# Antibody variants against a bacterial SnoaL-like domain-containing protein

The target, a SnoaL-like domain-containing protein: MTLSRATMDRIMDEHFAFEMRDDVEGVLATLAEDVEHDIVGAPTGATEGREAARGFYEALFSDLADGRVTTIRRLYGDDFLIDESQWSGRAPGRPFGIAGGNRPLSFRLLHVVQFRPNGAIARENVWIDLAAIQQQLALG

The starting antibody Fv, numbered sequentially along each chain: VH: QVQLVQSGAEVKKPGASVKVSCKAFGYAFTYFDIHWVRQAPGQGLEWVGWINPLWLLTRYAQKFQGRVTMTRDTSISTAYMELSRLRSDDTAVYYCARLPSRATGKLDSWGQGTMVTVSS VL: DIQMTQSPSSVSASVGDRVTIACQASQYIDNAVNWYQQRPGKAPQLLIYAASKLHSGVPSRFSGSGSGTDFTLTINSLQPEDFATYYCQQYYDEPLTFGGGTKLEIK

All structures and binding effects here are predicted, and none is measured.

## Glutamine in place of heavy-chain Leu54

Is predicted binding gained or reduced with glutamine in place of Leu54, in CDR-H2?

It is gained relative to the start, and the change is kept. Leucine rests against target Pro43, whereas glutamine brushes Ala42, Pro43 and Thr44 along the same loop. Heavy-chain Trp55 also picks up a contact with target Ala42, so the benefit may come partly through this neighbour.

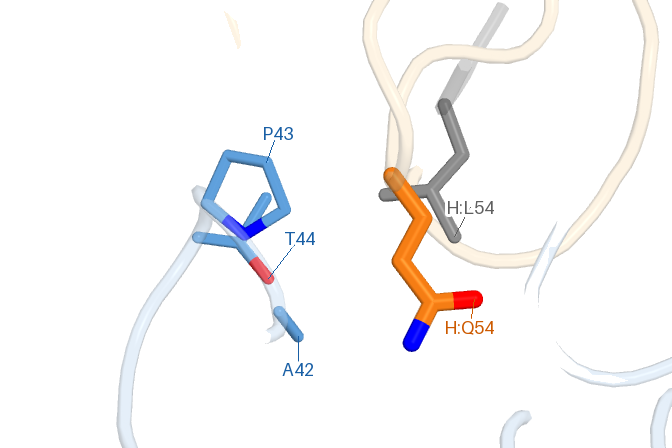
Glutamine (orange) in place of heavy-chain Leu54 (gray), with target Ala42, Pro43 and Thr44 (blue). Throughout, dashed lines are the polar contacts of just the one model drawn; the text goes by what most predictions agree on, which may be fewer bonds.

## Tyrosine in place of heavy-chain Arg102

I'm deciding whether to order the design with tyrosine in place of Arg102, in CDR-H3. Is it predicted to bind better or worse than the best design so far?

Worse; predicted binding drops. Arginine forms a salt bridge with target Asp63, though it lies close to the like-charged target Arg94. Tyrosine sits against target Gly93 and Arg94 but cannot form the bridge, which is probably part of the cost.

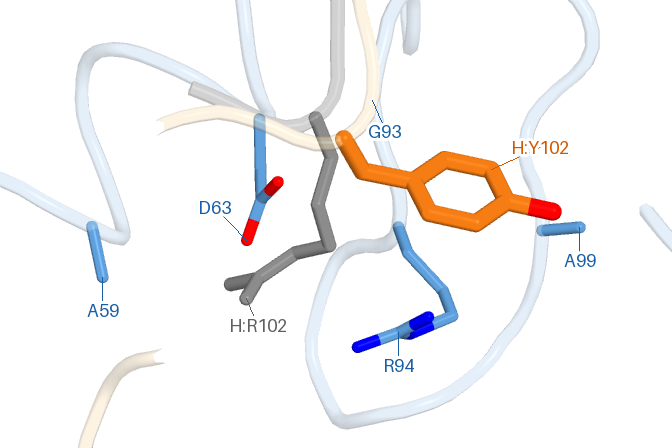
Tyrosine in place of heavy-chain Arg102, with target Asp63, Gly93 and Arg94.

## Asparagine in place of heavy-chain Phe32

Is asparagine in place of Phe32, in CDR-H1, expected to enhance or reduce affinity?

It is expected to reduce it. Phenylalanine lies against Glu58 and Ala59 on a target helix, while asparagine only grazes Ala59. The small polar side chain probably covers too little of the helix.

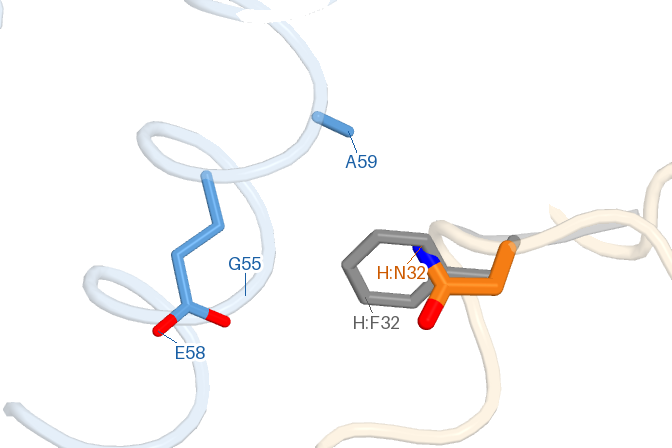
Asparagine in place of heavy-chain Phe32, with target Gly55, Glu58 and Ala59.

## Isoleucine in place of heavy-chain Thr30

Does the design with isoleucine in place of Thr30, in CDR-H1, gain or lose predicted affinity, and why?

It gains predicted affinity, and the change is carried forward. Both side chains touch target Thr44, so the contacts alone do not explain the gain. The more hydrophobic isoleucine may fit that residue's methyl group better.

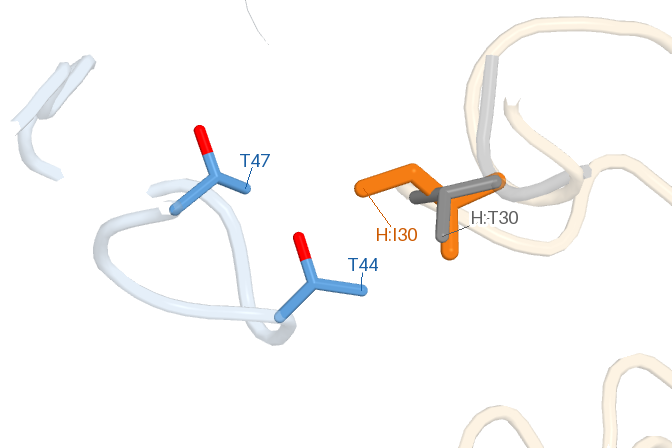
Isoleucine in place of heavy-chain Thr30, with target Thr44 and Thr47.

## Aspartate in place of heavy-chain Asn52

I'm planning to put aspartate in place of Asn52, in CDR-H2. What is predicted to happen to binding?

Predicted binding increases, making this the best design so far. Asparagine hardly reaches target Arg94, but aspartate settles against it and forms a salt bridge. The two side chains are similar in size, so the added negative charge is the likely cause.

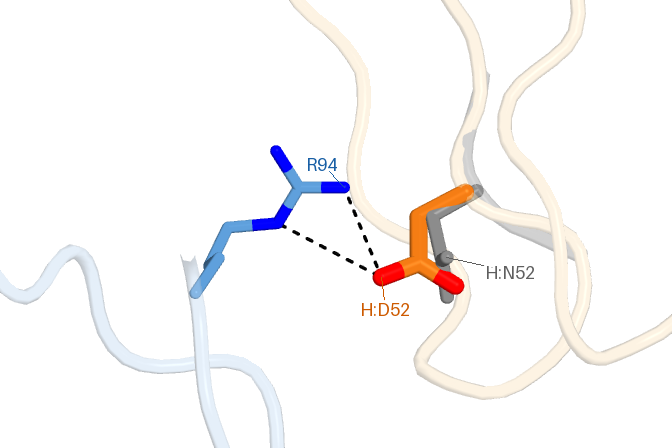
Aspartate in place of heavy-chain Asn52, with target Arg94.

## Leucine in place of heavy-chain Tyr31

Is modelled binding gained or reduced with leucine in place of Tyr31, in CDR-H1?

It is greatly reduced. Tyrosine lies against Gly55 and Phe56 of the target helix, while leucine touches Gly55 and Ala59. Other contacts shift too: some are added, but heavy-chain Phe32 loses target Gly55, and heavy-chain Trp55 loses target Gly41 and Ala42. A flat aromatic ring probably suits the surface over Gly55 better than a branched side chain does.

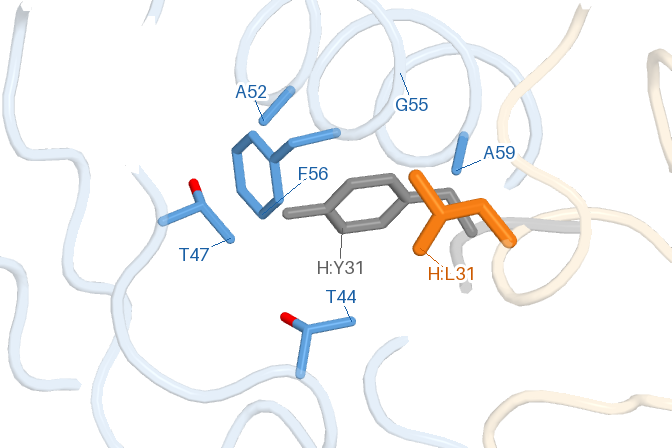
Leucine in place of heavy-chain Tyr31, with target Gly55, Phe56 and Ala59.

## Tryptophan in place of heavy-chain Asp52

If I order the design with tryptophan in place of Asp52, should I expect better or worse binding than from the best design so far?

Worse; binding is expected to drop, so aspartate stays. Tryptophan touches target Arg94, Phe96 and Gly97 but gives up the salt bridge to Arg94. Although heavy-chain Tyr31 gains a hydrogen bond to target Thr47, heavy-chain Trp55 loses target Pro43 and Gly97. Both lost charge and crowding may contribute.

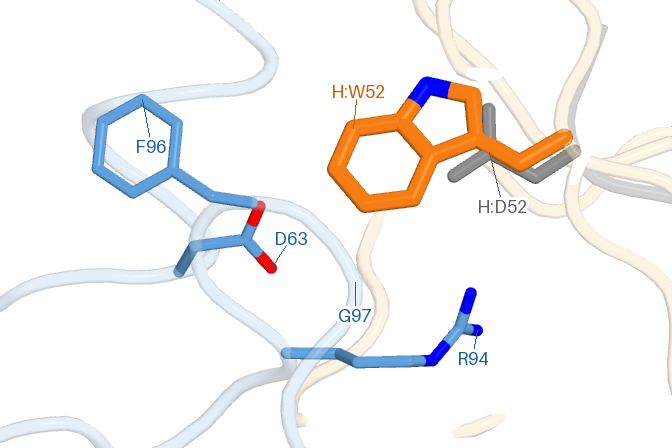
Tryptophan in place of heavy-chain Asp52, with target Arg94, Phe96 and Gly97.

## Glycine in place of heavy-chain Ser101

Is glycine in place of Ser101, in CDR-H3, expected to be affinity-enhancing or affinity-reducing?

It is expected to be neither, and serine stays. Either residue only skims target Ser62. Heavy-chain Phe32 gains a contact with target Glu58, and heavy-chain Arg102 a backbone hydrogen bond to target Ser62, without evident benefit.

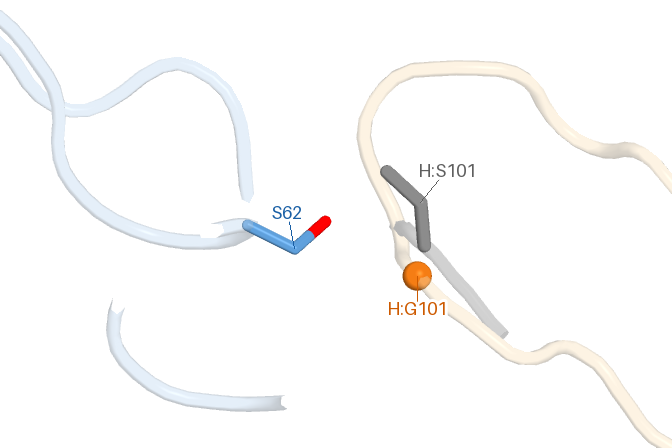
Glycine in place of heavy-chain Ser101, with target Ser62.

## Arginine in place of heavy-chain Lys106

Does the design gain or lose computed affinity with arginine in place of Lys106, in CDR-H3, and why?

Neither; computed affinity is conserved, and lysine stays. The charge is the same and neither side chain makes lasting contact with the target, which probably explains the result.

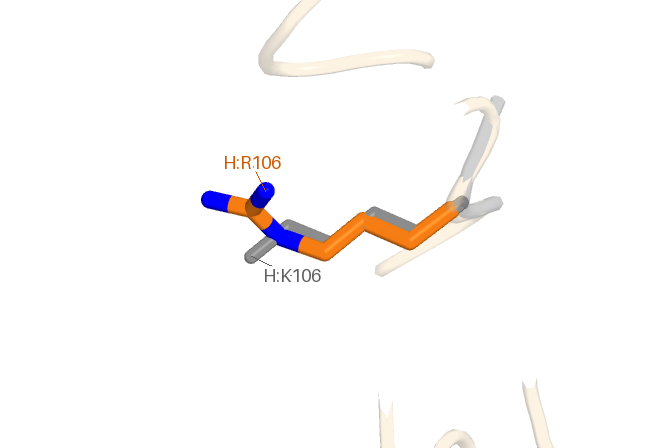
Arginine in place of heavy-chain Lys106, with no target residue close enough to draw.

## Lysine in place of heavy-chain Arg102

I'm planning to introduce lysine in place of Arg102. What happens to predicted binding?

It decreases. Like arginine, lysine forms a salt bridge with target Asp63 and touches target Gly93 and Arg94, so the contacts do not explain the loss. With tyrosine also faring worse, this position may need arginine's flat guanidinium group as well as its charge.

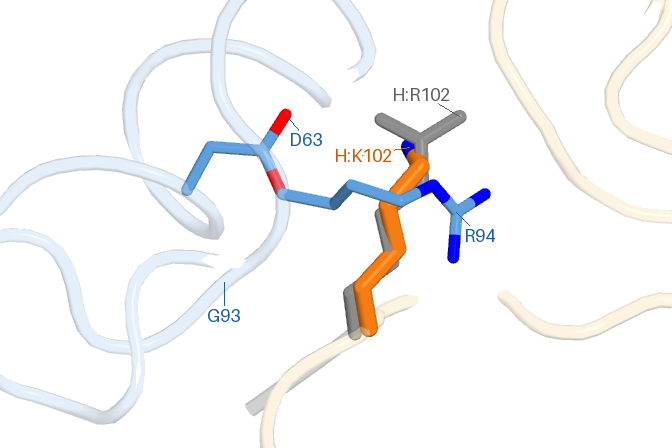
Lysine in place of heavy-chain Arg102, with target Asp63, Gly93 and Arg94.

## Tryptophan in place of heavy-chain Leu57

Is predicted binding gained or reduced with tryptophan in place of Leu57, in CDR-H2?

It is reduced. Both residues rest on target Gly97, and tryptophan even adds a hydrogen bond to its backbone. The contacts leave the loss unexplained, though the bulky ring may be harder to accommodate.

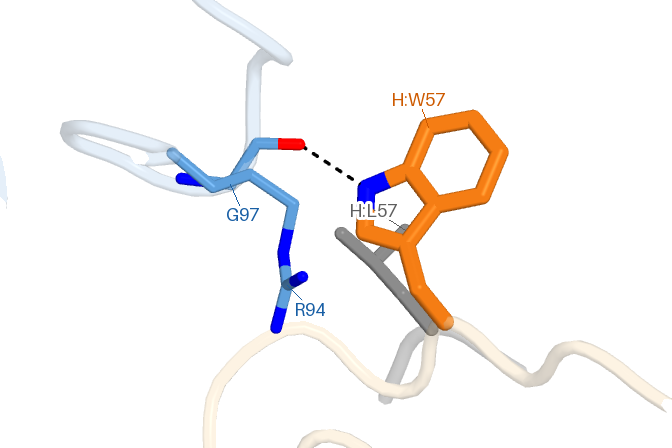
Tryptophan in place of heavy-chain Leu57, with target Arg94 and Gly97.

## Serine in place of heavy-chain Lys106

I'm considering ordering the design with serine in place of Lys106. Is it predicted to bind better or worse than the best design so far?

Neither; the prediction is about the same, so the change is not kept. Serine, like lysine, has no stable contact with the target, although heavy-chain Phe32 gains one with target Glu58. Charge and length both seem unimportant here.

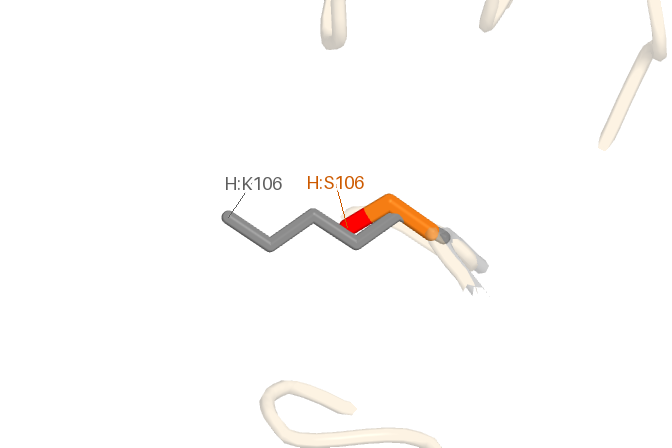
Serine in place of heavy-chain Lys106, with no target residue near enough to show.

## Leucine in place of heavy-chain Pro100

Is leucine in place of Pro100, in CDR-H3, expected to enhance or reduce affinity?

It is expected to do neither, and proline stays. Both make only glancing contact with target Ser62, which suggests that this side chain adds little to the interface.

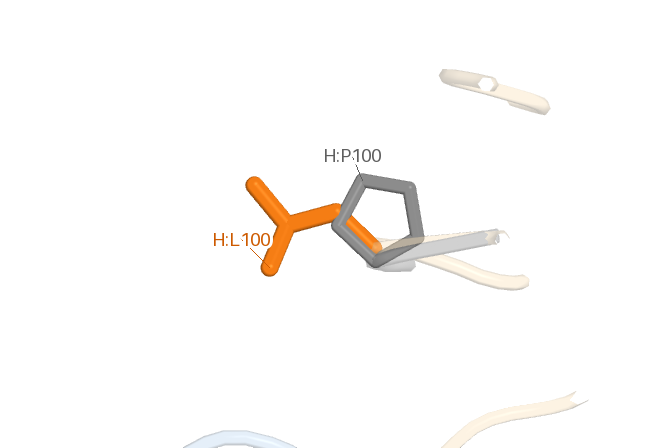
Leucine in place of heavy-chain Pro100, with no target residue drawn.

## Aspartate in place of heavy-chain Tyr31

Does the design with aspartate in place of Tyr31 gain or lose predicted affinity compared with the best design so far?

It loses a great deal of predicted affinity. Tyrosine covers target Gly55 and Phe56, but the aspartate design cannot be placed reliably on the target, so its contacts are unknown. Together with the leucine result, this suggests that the aromatic ring matters.

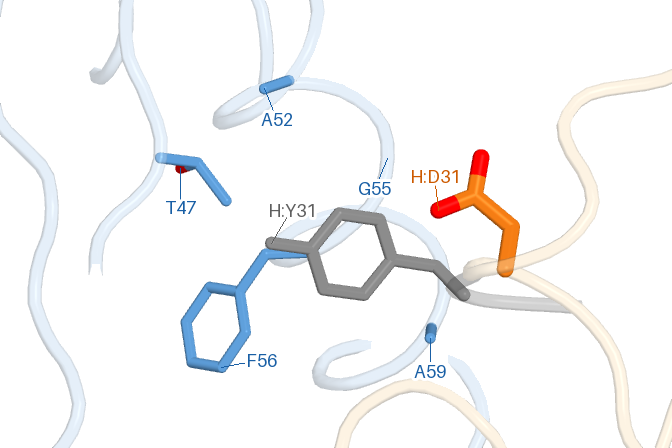
Aspartate in place of heavy-chain Tyr31, with target Gly55, Phe56 and Ala59.

## Lysine in place of heavy-chain Asp33

I'm planning to put lysine in place of Asp33, in CDR-H1. What happens to modelled binding?

It decreases sharply. Aspartate forms a salt bridge with target Arg94, whereas no dependable bound arrangement emerges with lysine. Reversing the charge probably turns attraction into repulsion.

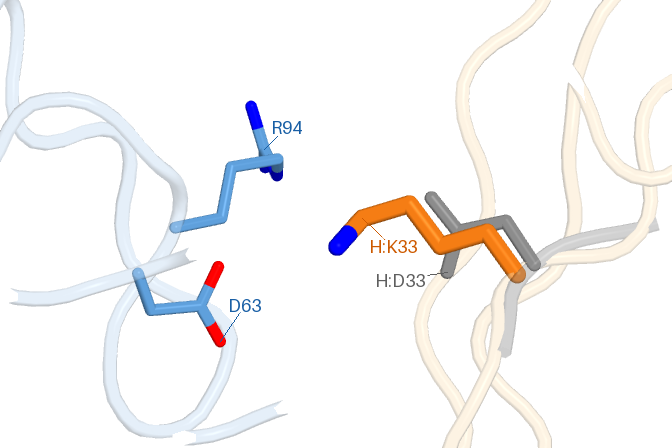
Lysine in place of heavy-chain Asp33, with target Asp63 and Arg94.

## Arginine in place of heavy-chain Phe32

Is predicted binding gained or reduced with arginine in place of Phe32?

It is reduced. In the best design so far, phenylalanine lies against target Gly55 and Ala59. Arginine touches Ala59, hydrogen-bonds to the Gly55 backbone and forms a salt bridge with target Glu58. As with asparagine, a polar side chain appears to be a poor substitute for the ring.

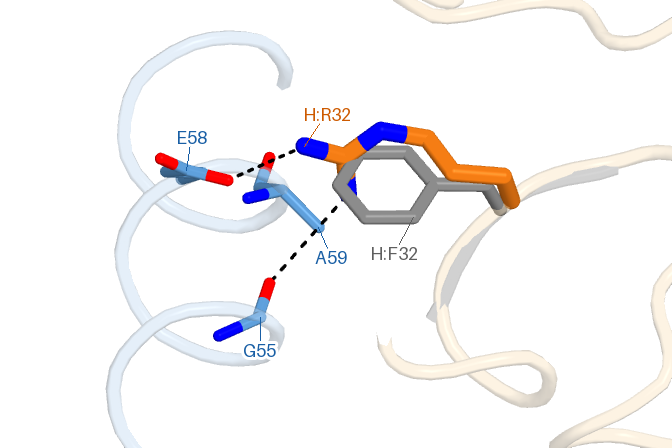
Arginine in place of heavy-chain Phe32, with target Gly55, Glu58 and Ala59.

## What this target wants from a binder

The best design overall: VH: QVQLVQSGAEVKKPGASVKVSCKAFGYAFIYFDIHWVRQAPGQGLEWVGWIDPQWLLTRYAQKFQGRVTMTRDTSISTAYMELSRLRSDDTAVYYCARLPSRATGKLDSWGQGTMVTVSS VL: DIQMTQSPSSVSASVGDRVTIACQASQYIDNAVNWYQQRPGKAPQLLIYAASKLHSGVPSRFSGSGSGTDFTLTINSLQPEDFATYYCQQYYDEPLTFGGGTKLEIK

Its heavy chain carries isoleucine in place of Thr30, aspartate in place of Asn52 and glutamine in place of Leu54. It is predicted to bind far better than the start, with a confidently modelled interface.

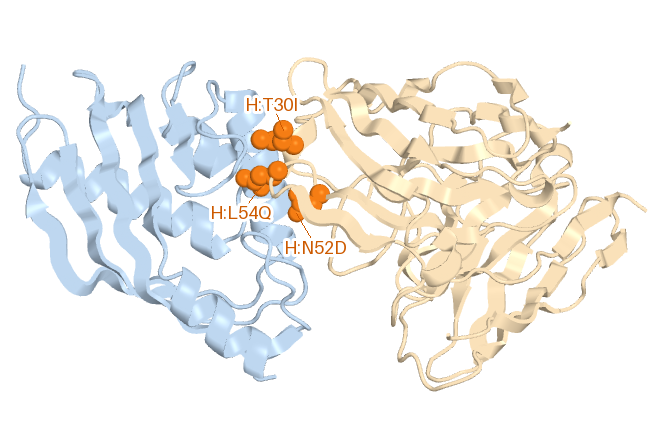
The final complex, with the target pale blue, the binder pale orange and the changed side chains as orange spheres.

The heavy chain carries the modelled interface. Against the target helix at Gly55, Phe56 and Ala59, the predictions favor the aromatic rings of heavy-chain Tyr31 and Phe32. Around target Arg94 they favor the negative charges of heavy-chain Asp33 and Asp52, with Trp50 alongside. Opposite target Asp63, they favor arginine at heavy-chain position 102, even over lysine.

Along the target loop from Gly41 to Thr44, they favor hydrophobic Ile30 and polar Gln54 on the heavy chain. Heavy-chain Trp55 spans that loop and target Phe96 and Gly97, while heavy-chain Leu57 also meets Gly97. The changes tried at heavy-chain positions 100, 101 and 106 make little difference.

The predictions argue against removing the rings at heavy-chain positions 31 and 32, placing a positive charge at 33, replacing arginine at 102, or putting bulky tryptophan at 52 or 57, even when the replacement offers a new hydrogen bond or salt bridge.